Reading an antibody interface with a copper chaperone

A histidine stands out on the helical part of this binding site, lying between the two cysteines of a classic metal-binding motif. It belongs to the copper chaperone of Dermatophilus congolensis, possibly just one domain of it, and the binder is an antibody Fv. All structures and outcomes here are computed predictions, with no affinity measurements behind them.

Target: MNTTDITISGMTCGHCTSAVTSELLEVENISGVDIVLVAGGDSSVKITHEGSLDEGAVRAAVAEAGDYSVSF

Starting Fv: VH: QVHLVQSGAEVKEPGSSVTVSCKASGGLSSNSVISWVRQAPGQGLEWMGGIIRSNGAATSAQRFQGRVTFTADESTTTVYMDLSSLRSDDTAVYYCARSILYTIAEENEELLFPFNSWGQGTLVTVSS VL: EIVMTQSPATLSLSSGERATLSCRASRSVDNYLAWYQQKPGQAPRLLIYDASNRMTGFSARFAGSGSGTEFTLTISSLQSEDSAIYYCQQYEEPPIVTFGQGTKVEIK

Predicted complex (target, then binder):
Amino acid sequence: MNTTDITISGMTCGHCTSAVTSELLEVENISGVDIVLVAGGDSSVKITHEGSLDEGAVRAAVAEAGDYSVSF
Amino acid sequence: QVHLVQSGAEVKEPGSSVTVSCKASGGLSSNSVISWVRQAPGQGLEWMGGIIRSNGAATSAQRFQGRVTFTADESTTTVYMDLSSLRSDDTAVYYCARSILYTIAEENEELLFPFNSWGQGTLVTVSS
Amino acid sequence: EIVMTQSPATLSLSSGERATLSCRASRSVDNYLAWYQQKPGQAPRLLIYDASNRMTGFSARFAGSGSGTEFTLTISSLQSEDSAIYYCQQYEEPPIVTFGQGTKVEIK
């Protein structure tokens, strides 16, 4: 089990965090998502996963949830 | 994705206790909540309570207080539900399920992502 | 405790018909409302979260709507694989949750 910290910018409310979580959990090797929401700013996101994390898959998942910026 | 695997079926006598285990493959994040939901034959879903992985804080539904205990092992991959003073109307399938708890930093509020993973269920039969 | 009341108890429809399931909360739960699908012999499966957000893996035929105290799950063209019991669940006061008693959907 590994964790990777990322930053997601532009989330504004709790529904944004739920949508991002739902999409990230669809990535096969992701088992957990912990978001500390900073509304309208840079929110920290801790991803729990097995093996290596596919950056492209994470970006695709976040894009499904909304128009946010992802920083690794 | 997390997969929840529960211990096998149990047959118990009235007045006894049962322990059902729930093991998570793939690990659990600190903000995961493992809850227990039971379903008597032909009946609906009934929430019993749950435990937060990070700090071991447990909440029980009022009707089970005094009879149910939730614990987690040190590895944080297995959670246990102990139900005591069993009665025939405790016969049910017992499910574990994972939800996710967040806080919104600026508002200090808690939000829940609902049960996105469920164990296969454990049938507990209490003889009448 | 927030009481969730579902109606009808059973919904018997022909394939292709529109199914409408209702869920009422005893007080406002905002949009903190989920729907689960449970087929015989299986664990429940999360279908809708936050009242209207459909989980990946479910057909666009499923739609959730409502807020506050009144919620609806609609299946726009009922298929045989949709035969199941559907439960609503509130999570407005986490970690405490409450389920409705369920609506059984069956094909005539």

Numbering runs sequentially along each chain. Each variant is compared with the parent, the best design up to that point.

What does heavy-chain Ala57Lys do in CDR-H2? Prediction: it ranks about level with the parent, which stays. Neither alanine nor lysine makes lasting contact with the target, so the added charge has no evident partner.

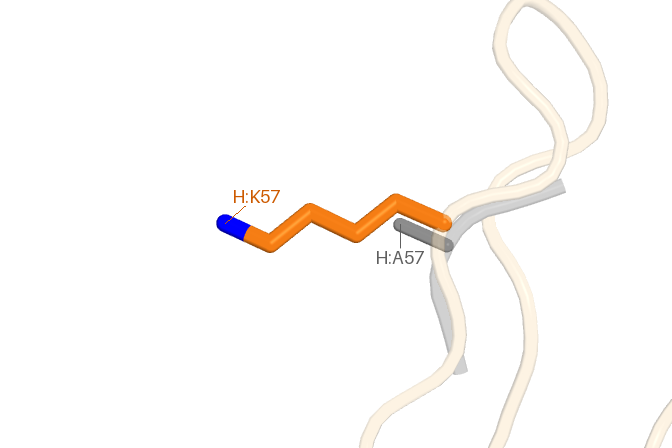
Heavy-chain Ala57Lys, with the old side chain gray and the new one orange; target residues, blue in these close-ups, are too distant to appear. Dashes in these pictures mark polar contacts in a single prediction; the text follows the consensus of the predictions, so the two can differ.

How does heavy-chain Asn31His fare in CDR-H1? Prediction: the ranking hardly moves, and the parent is kept. Asparagine hydrogen-bonds to target Asp34 and the backbone of target Val33. Histidine loses the Val33 bond but rests against Asp34 and bonds to it through its own backbone. New bonds from heavy-chain Ser29 and Ser30 to that aspartate may compensate.

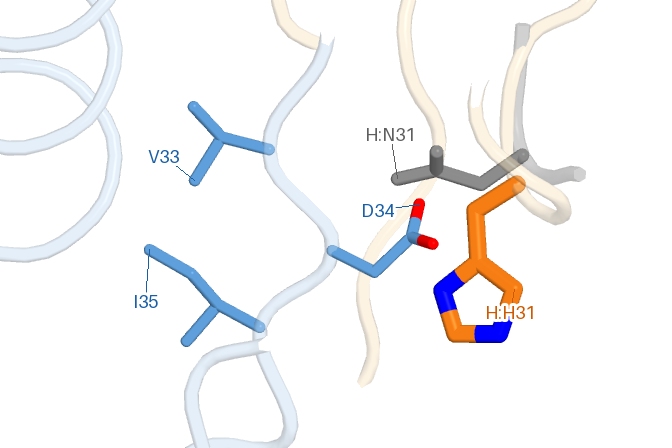
Heavy-chain Asn31His beside target Val33, Asp34 and Ile35.

What follows from heavy-chain Leu111Gly in CDR-H3? Prediction: it stabilizes the complex and becomes the parent. Leucine lies against target Gly14, while glycine makes no lasting contact. Heavy-chain Tyr102 now reaches Gly14 and heavy-chain Thr103 meets target Val36, though heavy-chain Asn31 loses its bond to target Asp34. Removing bulk may let the loop settle more closely.

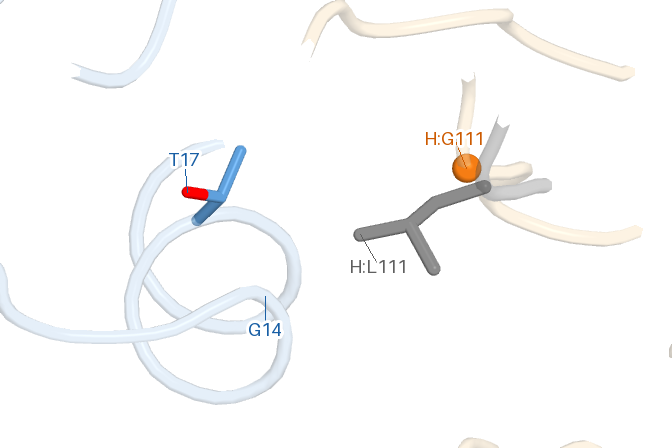
Heavy-chain Leu111Gly near target Gly14 and Thr17.

What about light-chain Asp50Tyr in CDR-L2? Prediction: it ranks far lower. The parent's aspartate hydrogen-bonds to Ser18 on the target helix. With tyrosine, no reliable binding arrangement emerges, so there are no new contacts to interpret.

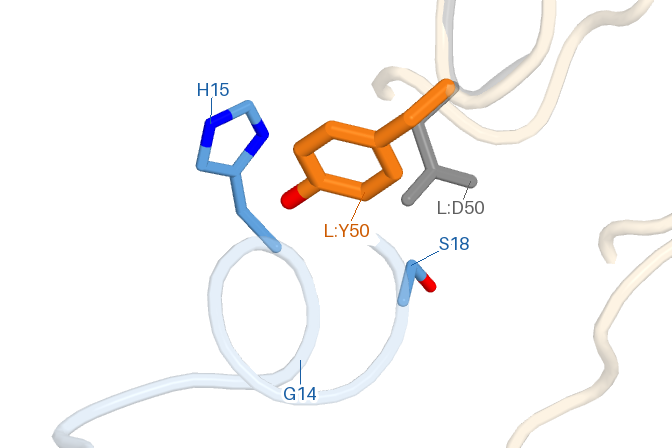
Light-chain Asp50Tyr with target Gly14, His15 and Ser18.

And light-chain Asp50Thr, at the same spot? Prediction: this too strongly destabilizes the complex, leaving its geometry uncertain. Since a small hydroxyl side chain fails as well as a large one, bulk alone is an unlikely explanation. The carboxylate probably matters, accepting a hydrogen bond from target Ser18 close to target His15.

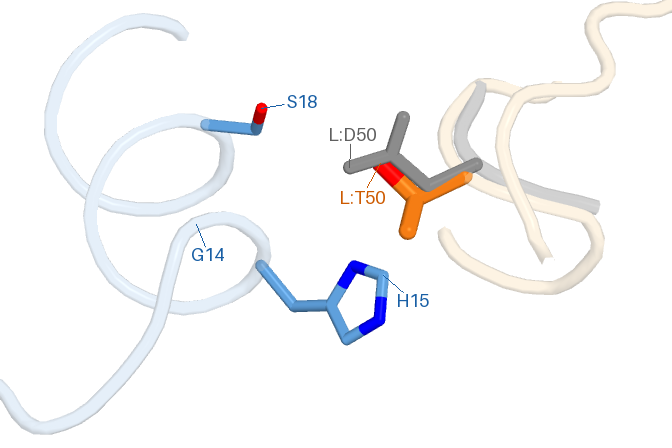
Light-chain Asp50Thr with target Gly14, His15 and Ser18.

Where does heavy-chain Ala105Ser in CDR-H3 land? Prediction: lower than the parent. Both residues pair backbone to backbone with target Leu37. Serine adds a bond to that residue's backbone, and heavy-chain Tyr102 gains one to target Ser18. These contacts do not explain the decline, a reminder that extra hydrogen bonds need not improve a design.

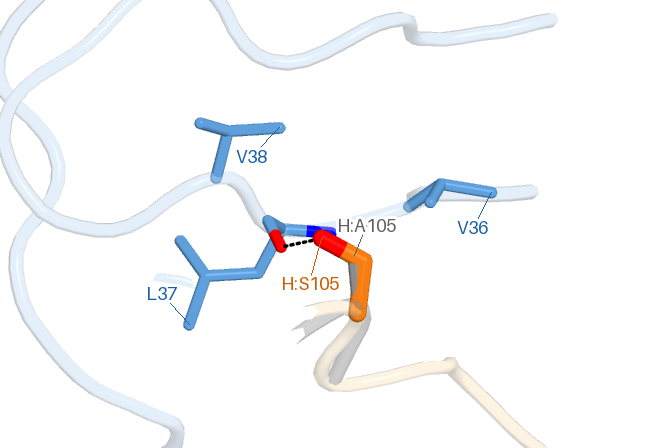
Heavy-chain Ala105Ser alongside target Val36, Leu37 and Val38.

What happens with heavy-chain Asn31Ser + Leu112Tyr, spanning CDR-H1 and CDR-H3? Prediction: the pair ranks much lower. In the parent, Asn31 bonds to the backbone of target Val33 and leans on target Asp34, while Leu112 only grazes target Ser18. The variant cannot be placed reliably on the target, and neither mutation can be singled out.

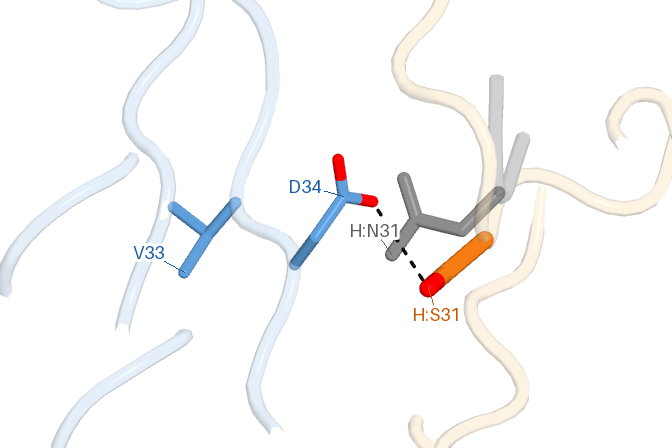
Heavy-chain Asn31Ser, one mutation of the pair, near target Val33 and Asp34.

How does the complex respond to heavy-chain Arg98Gly, at the base of CDR-H3? Prediction: it is greatly destabilized. Arginine donates a hydrogen bond to the backbone of target Ser31, which glycine cannot reach. The binder shifts, and backbone bonds from heavy-chain Gln1 to target Ile30 and from heavy-chain Gly26 to target Ser31 and Glu50 disappear. Despite fresh contacts with target Asp34 and Leu37, the arginine seems necessary to hold this edge in register.

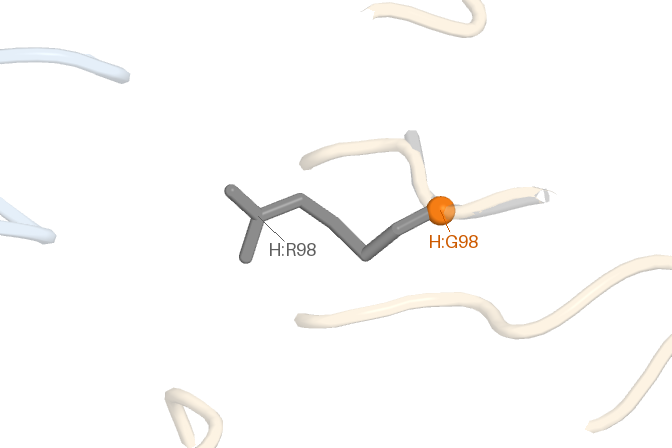
Heavy-chain Arg98Gly, with the old binder laid onto the new pose and no target residue near enough to draw.

What comes of heavy-chain Ser30Thr + Ser99Gly, in CDR-H1 and CDR-H3? Prediction: the variant ranks higher and takes over as parent. Position 30 just brushes target Asp34 before and after, and position 99 has no lasting target contact either way. Neighbouring heavy-chain Ile100, however, now meets target Thr21. The benefit may be indirect, through loop shape, and cannot be assigned to either mutation.

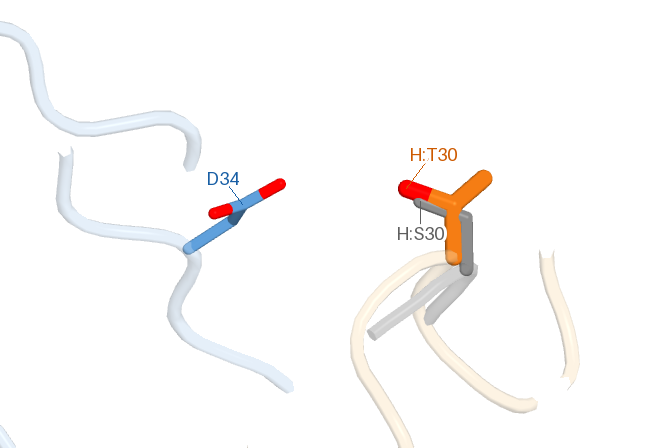
Heavy-chain Ser30Thr, one mutation of the pair, next to target Asp34.

What is the effect of heavy-chain Tyr102Trp + light-chain Tyr49Asn, in CDR-H3 and the framework respectively? Prediction: a large destabilization. Tryptophan keeps tyrosine's contacts with target Gly14, Thr17 and Ile35 but lacks its hydrogen bond to the Gly14 backbone. Light-chain Tyr49 covers target Ser18, Ala19 and Ser22, whereas asparagine only skims the serines. Heavy-chain Ile100 also loses target Thr21 and Leu25. Poorer coverage of the helix is a plausible cause, though the mutations' shares are unknown.

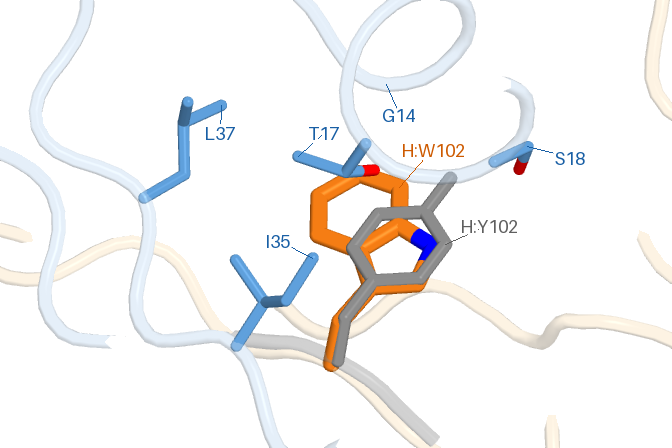
Heavy-chain Tyr102Trp among target Gly14, Thr17, Ser18, Ile35 and Leu37.

How does heavy-chain Glu106Gly + Gly111Gln play out in CDR-H3? Prediction: it ranks far lower, with no dependable docking geometry. The parent's Glu106 lightly touches target Leu37, Val38 and Ala39, and Gly111 makes no lasting contact. Restoring bulk at 111 would fit the earlier leucine result, but losing the glutamate could matter just as much.

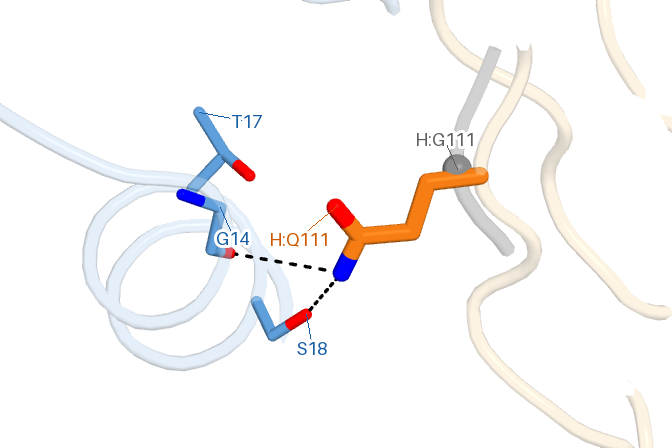
Heavy-chain Gly111Gln, one mutation of the pair, near target Gly14, Thr17 and Ser18.

What does heavy-chain Ile100Leu change in CDR-H3? Prediction: it stabilizes the complex and is carried forward. Isoleucine touches target Thr21 and Leu25, while leucine keeps only Leu25, and heavy-chain Ser29 loses contact with target Gly32. The contacts do not account for the gain; leucine's different branching may simply fit this hydrophobic spot with less strain.

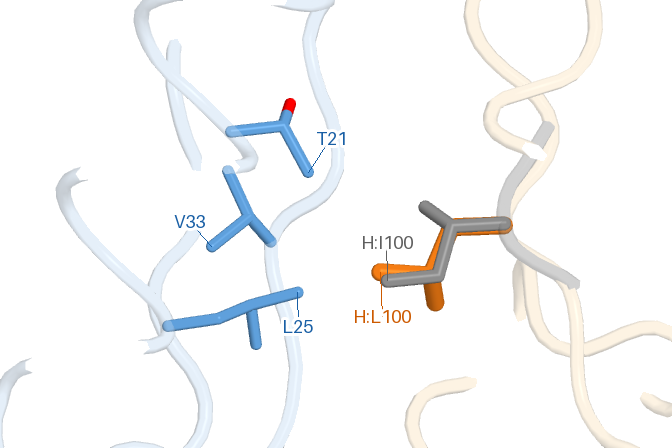
Heavy-chain Ile100Leu facing target Thr21, Leu25 and Val33.

How does heavy-chain Thr30Tyr compare in CDR-H1? Prediction: it is essentially neutral, so threonine stays. Threonine has only a glancing contact with target Asp34, and tyrosine finds no lasting partner. This side chain appears to contribute little directly.

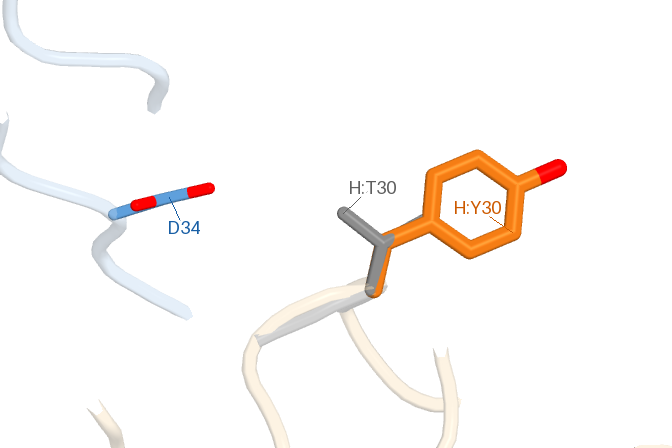
Heavy-chain Thr30Tyr near target Asp34.

What results from heavy-chain Phe113Asn in CDR-H3? Prediction: the variant ranks lower. Phenylalanine spreads across target Ser18, Thr21, Ser22 and Leu25. Asparagine reaches only Ser18, to which it hydrogen-bonds, and heavy-chain Tyr102 loses touch with target Thr17. A polar link seems a poor trade for a ring spanning successive helical turns.

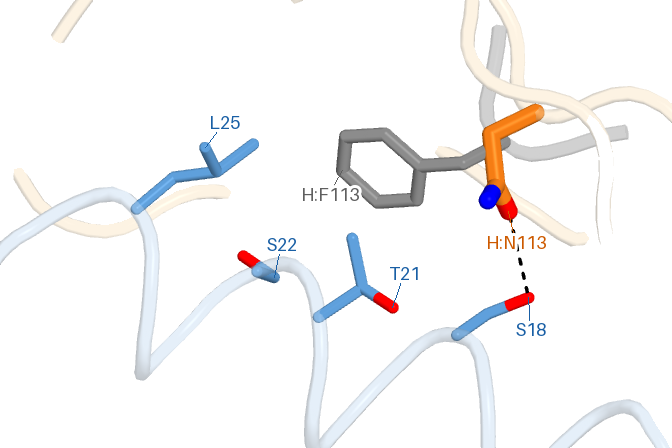
Heavy-chain Phe113Asn against target Ser18, Thr21, Ser22 and Leu25.

Where does heavy-chain Asn31Asp + Ile104Leu, in CDR-H1 and CDR-H3, leave the complex? Prediction: sharply destabilized. Aspartate gives up asparagine's bond to the backbone of target Val33 and puts a negative charge beside target Asp34. At 104, both isoleucine and leucine rest against target Leu37. Charge repulsion is a reasonable suspect, although neither mutation is tested alone.

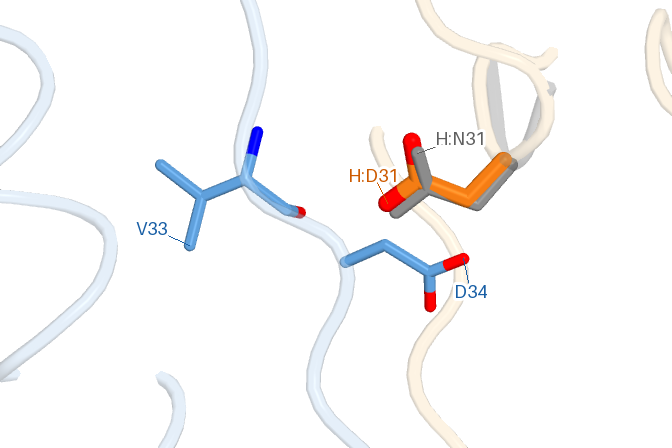
Heavy-chain Asn31Asp, one mutation of the pair, beside target Val33 and Asp34.

What does heavy-chain Asn31Tyr bring to CDR-H1? Prediction: it ranks lower than the parent. Tyrosine stays against target Asp34 and bonds to it through its own backbone, but the bond to target Val33 is gone. Heavy-chain Ser29 and Thr30 also gain bonds to Asp34. Histidine made a similar trade without penalty in an earlier parent, so the lost bond is probably not the whole story; the larger ring may fit less well.

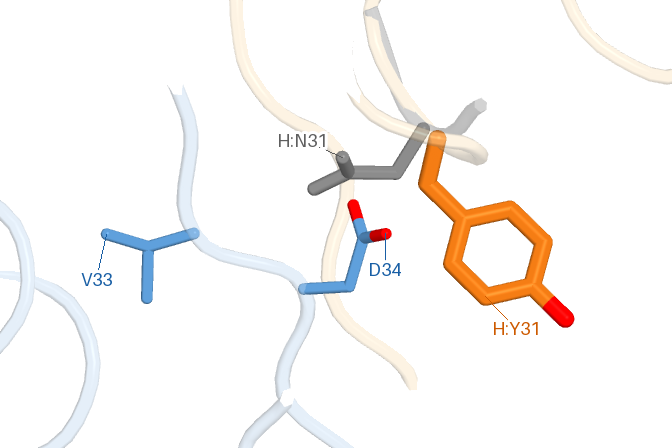
Heavy-chain Asn31Tyr beside target Val33 and Asp34.

The best design overall carries heavy-chain Ser30Thr + Ser99Gly + Ile100Leu + Leu111Gly. It ranks far higher than the starting Fv, and its interface is predicted with confidence.

Final Fv: VH: QVHLVQSGAEVKEPGSSVTVSCKASGGLSTNSVISWVRQAPGQGLEWMGGIIRSNGAATSAQRFQGRVTFTADESTTTVYMDLSSLRSDDTAVYYCARGLLYTIAEENEEGLFPFNSWGQGTLVTVSS VL: EIVMTQSPATLSLSSGERATLSCRASRSVDNYLAWYQQKPGQAPRLLIYDASNRMTGFSARFAGSGSGTEFTLTISSLQSEDSAIYYCQQYEEPPIVTFGQGTKVEIK

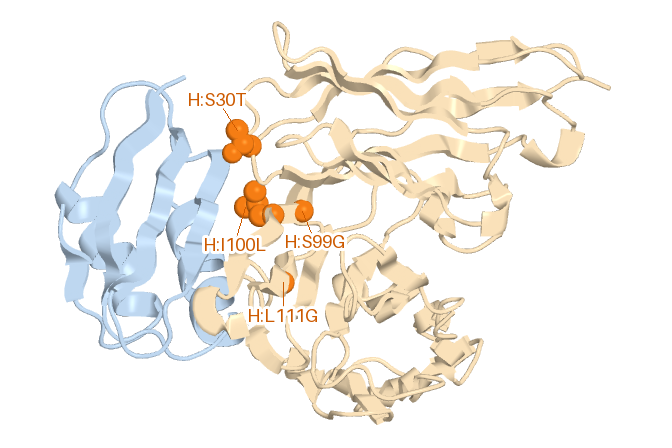
The final complex, with the target pale blue, the binder pale orange and side chains that differ from the start as orange spheres.

Along the target's helix, the predictions favor aspartate at light-chain 50, bonding to target His15 and Ser18, and broad nonpolar coverage from heavy-chain Phe113 and Leu100, both reaching target Leu25. Heavy-chain Tyr102 and light-chain Tyr49 add aromatic cover, though they are only tested together.

Along the strands, the predictions favor partners for the target's backbone: heavy-chain Arg98 for target Ser31, heavy-chain Asn31 for target Val33, and the main chain of heavy-chain Thr103 and Ala105 for target Ile35 and Leu37. Glycine suits heavy-chain 111, while heavy-chain 30 and 57 tolerate the larger residues tried.

The predictions argue against replacing light-chain Asp50 or heavy-chain Arg98, and against trading heavy-chain Phe113 or Ala105 for small polar residues. At heavy-chain 31, they discourage tyrosine and, more tentatively, a negative charge facing target Asp34.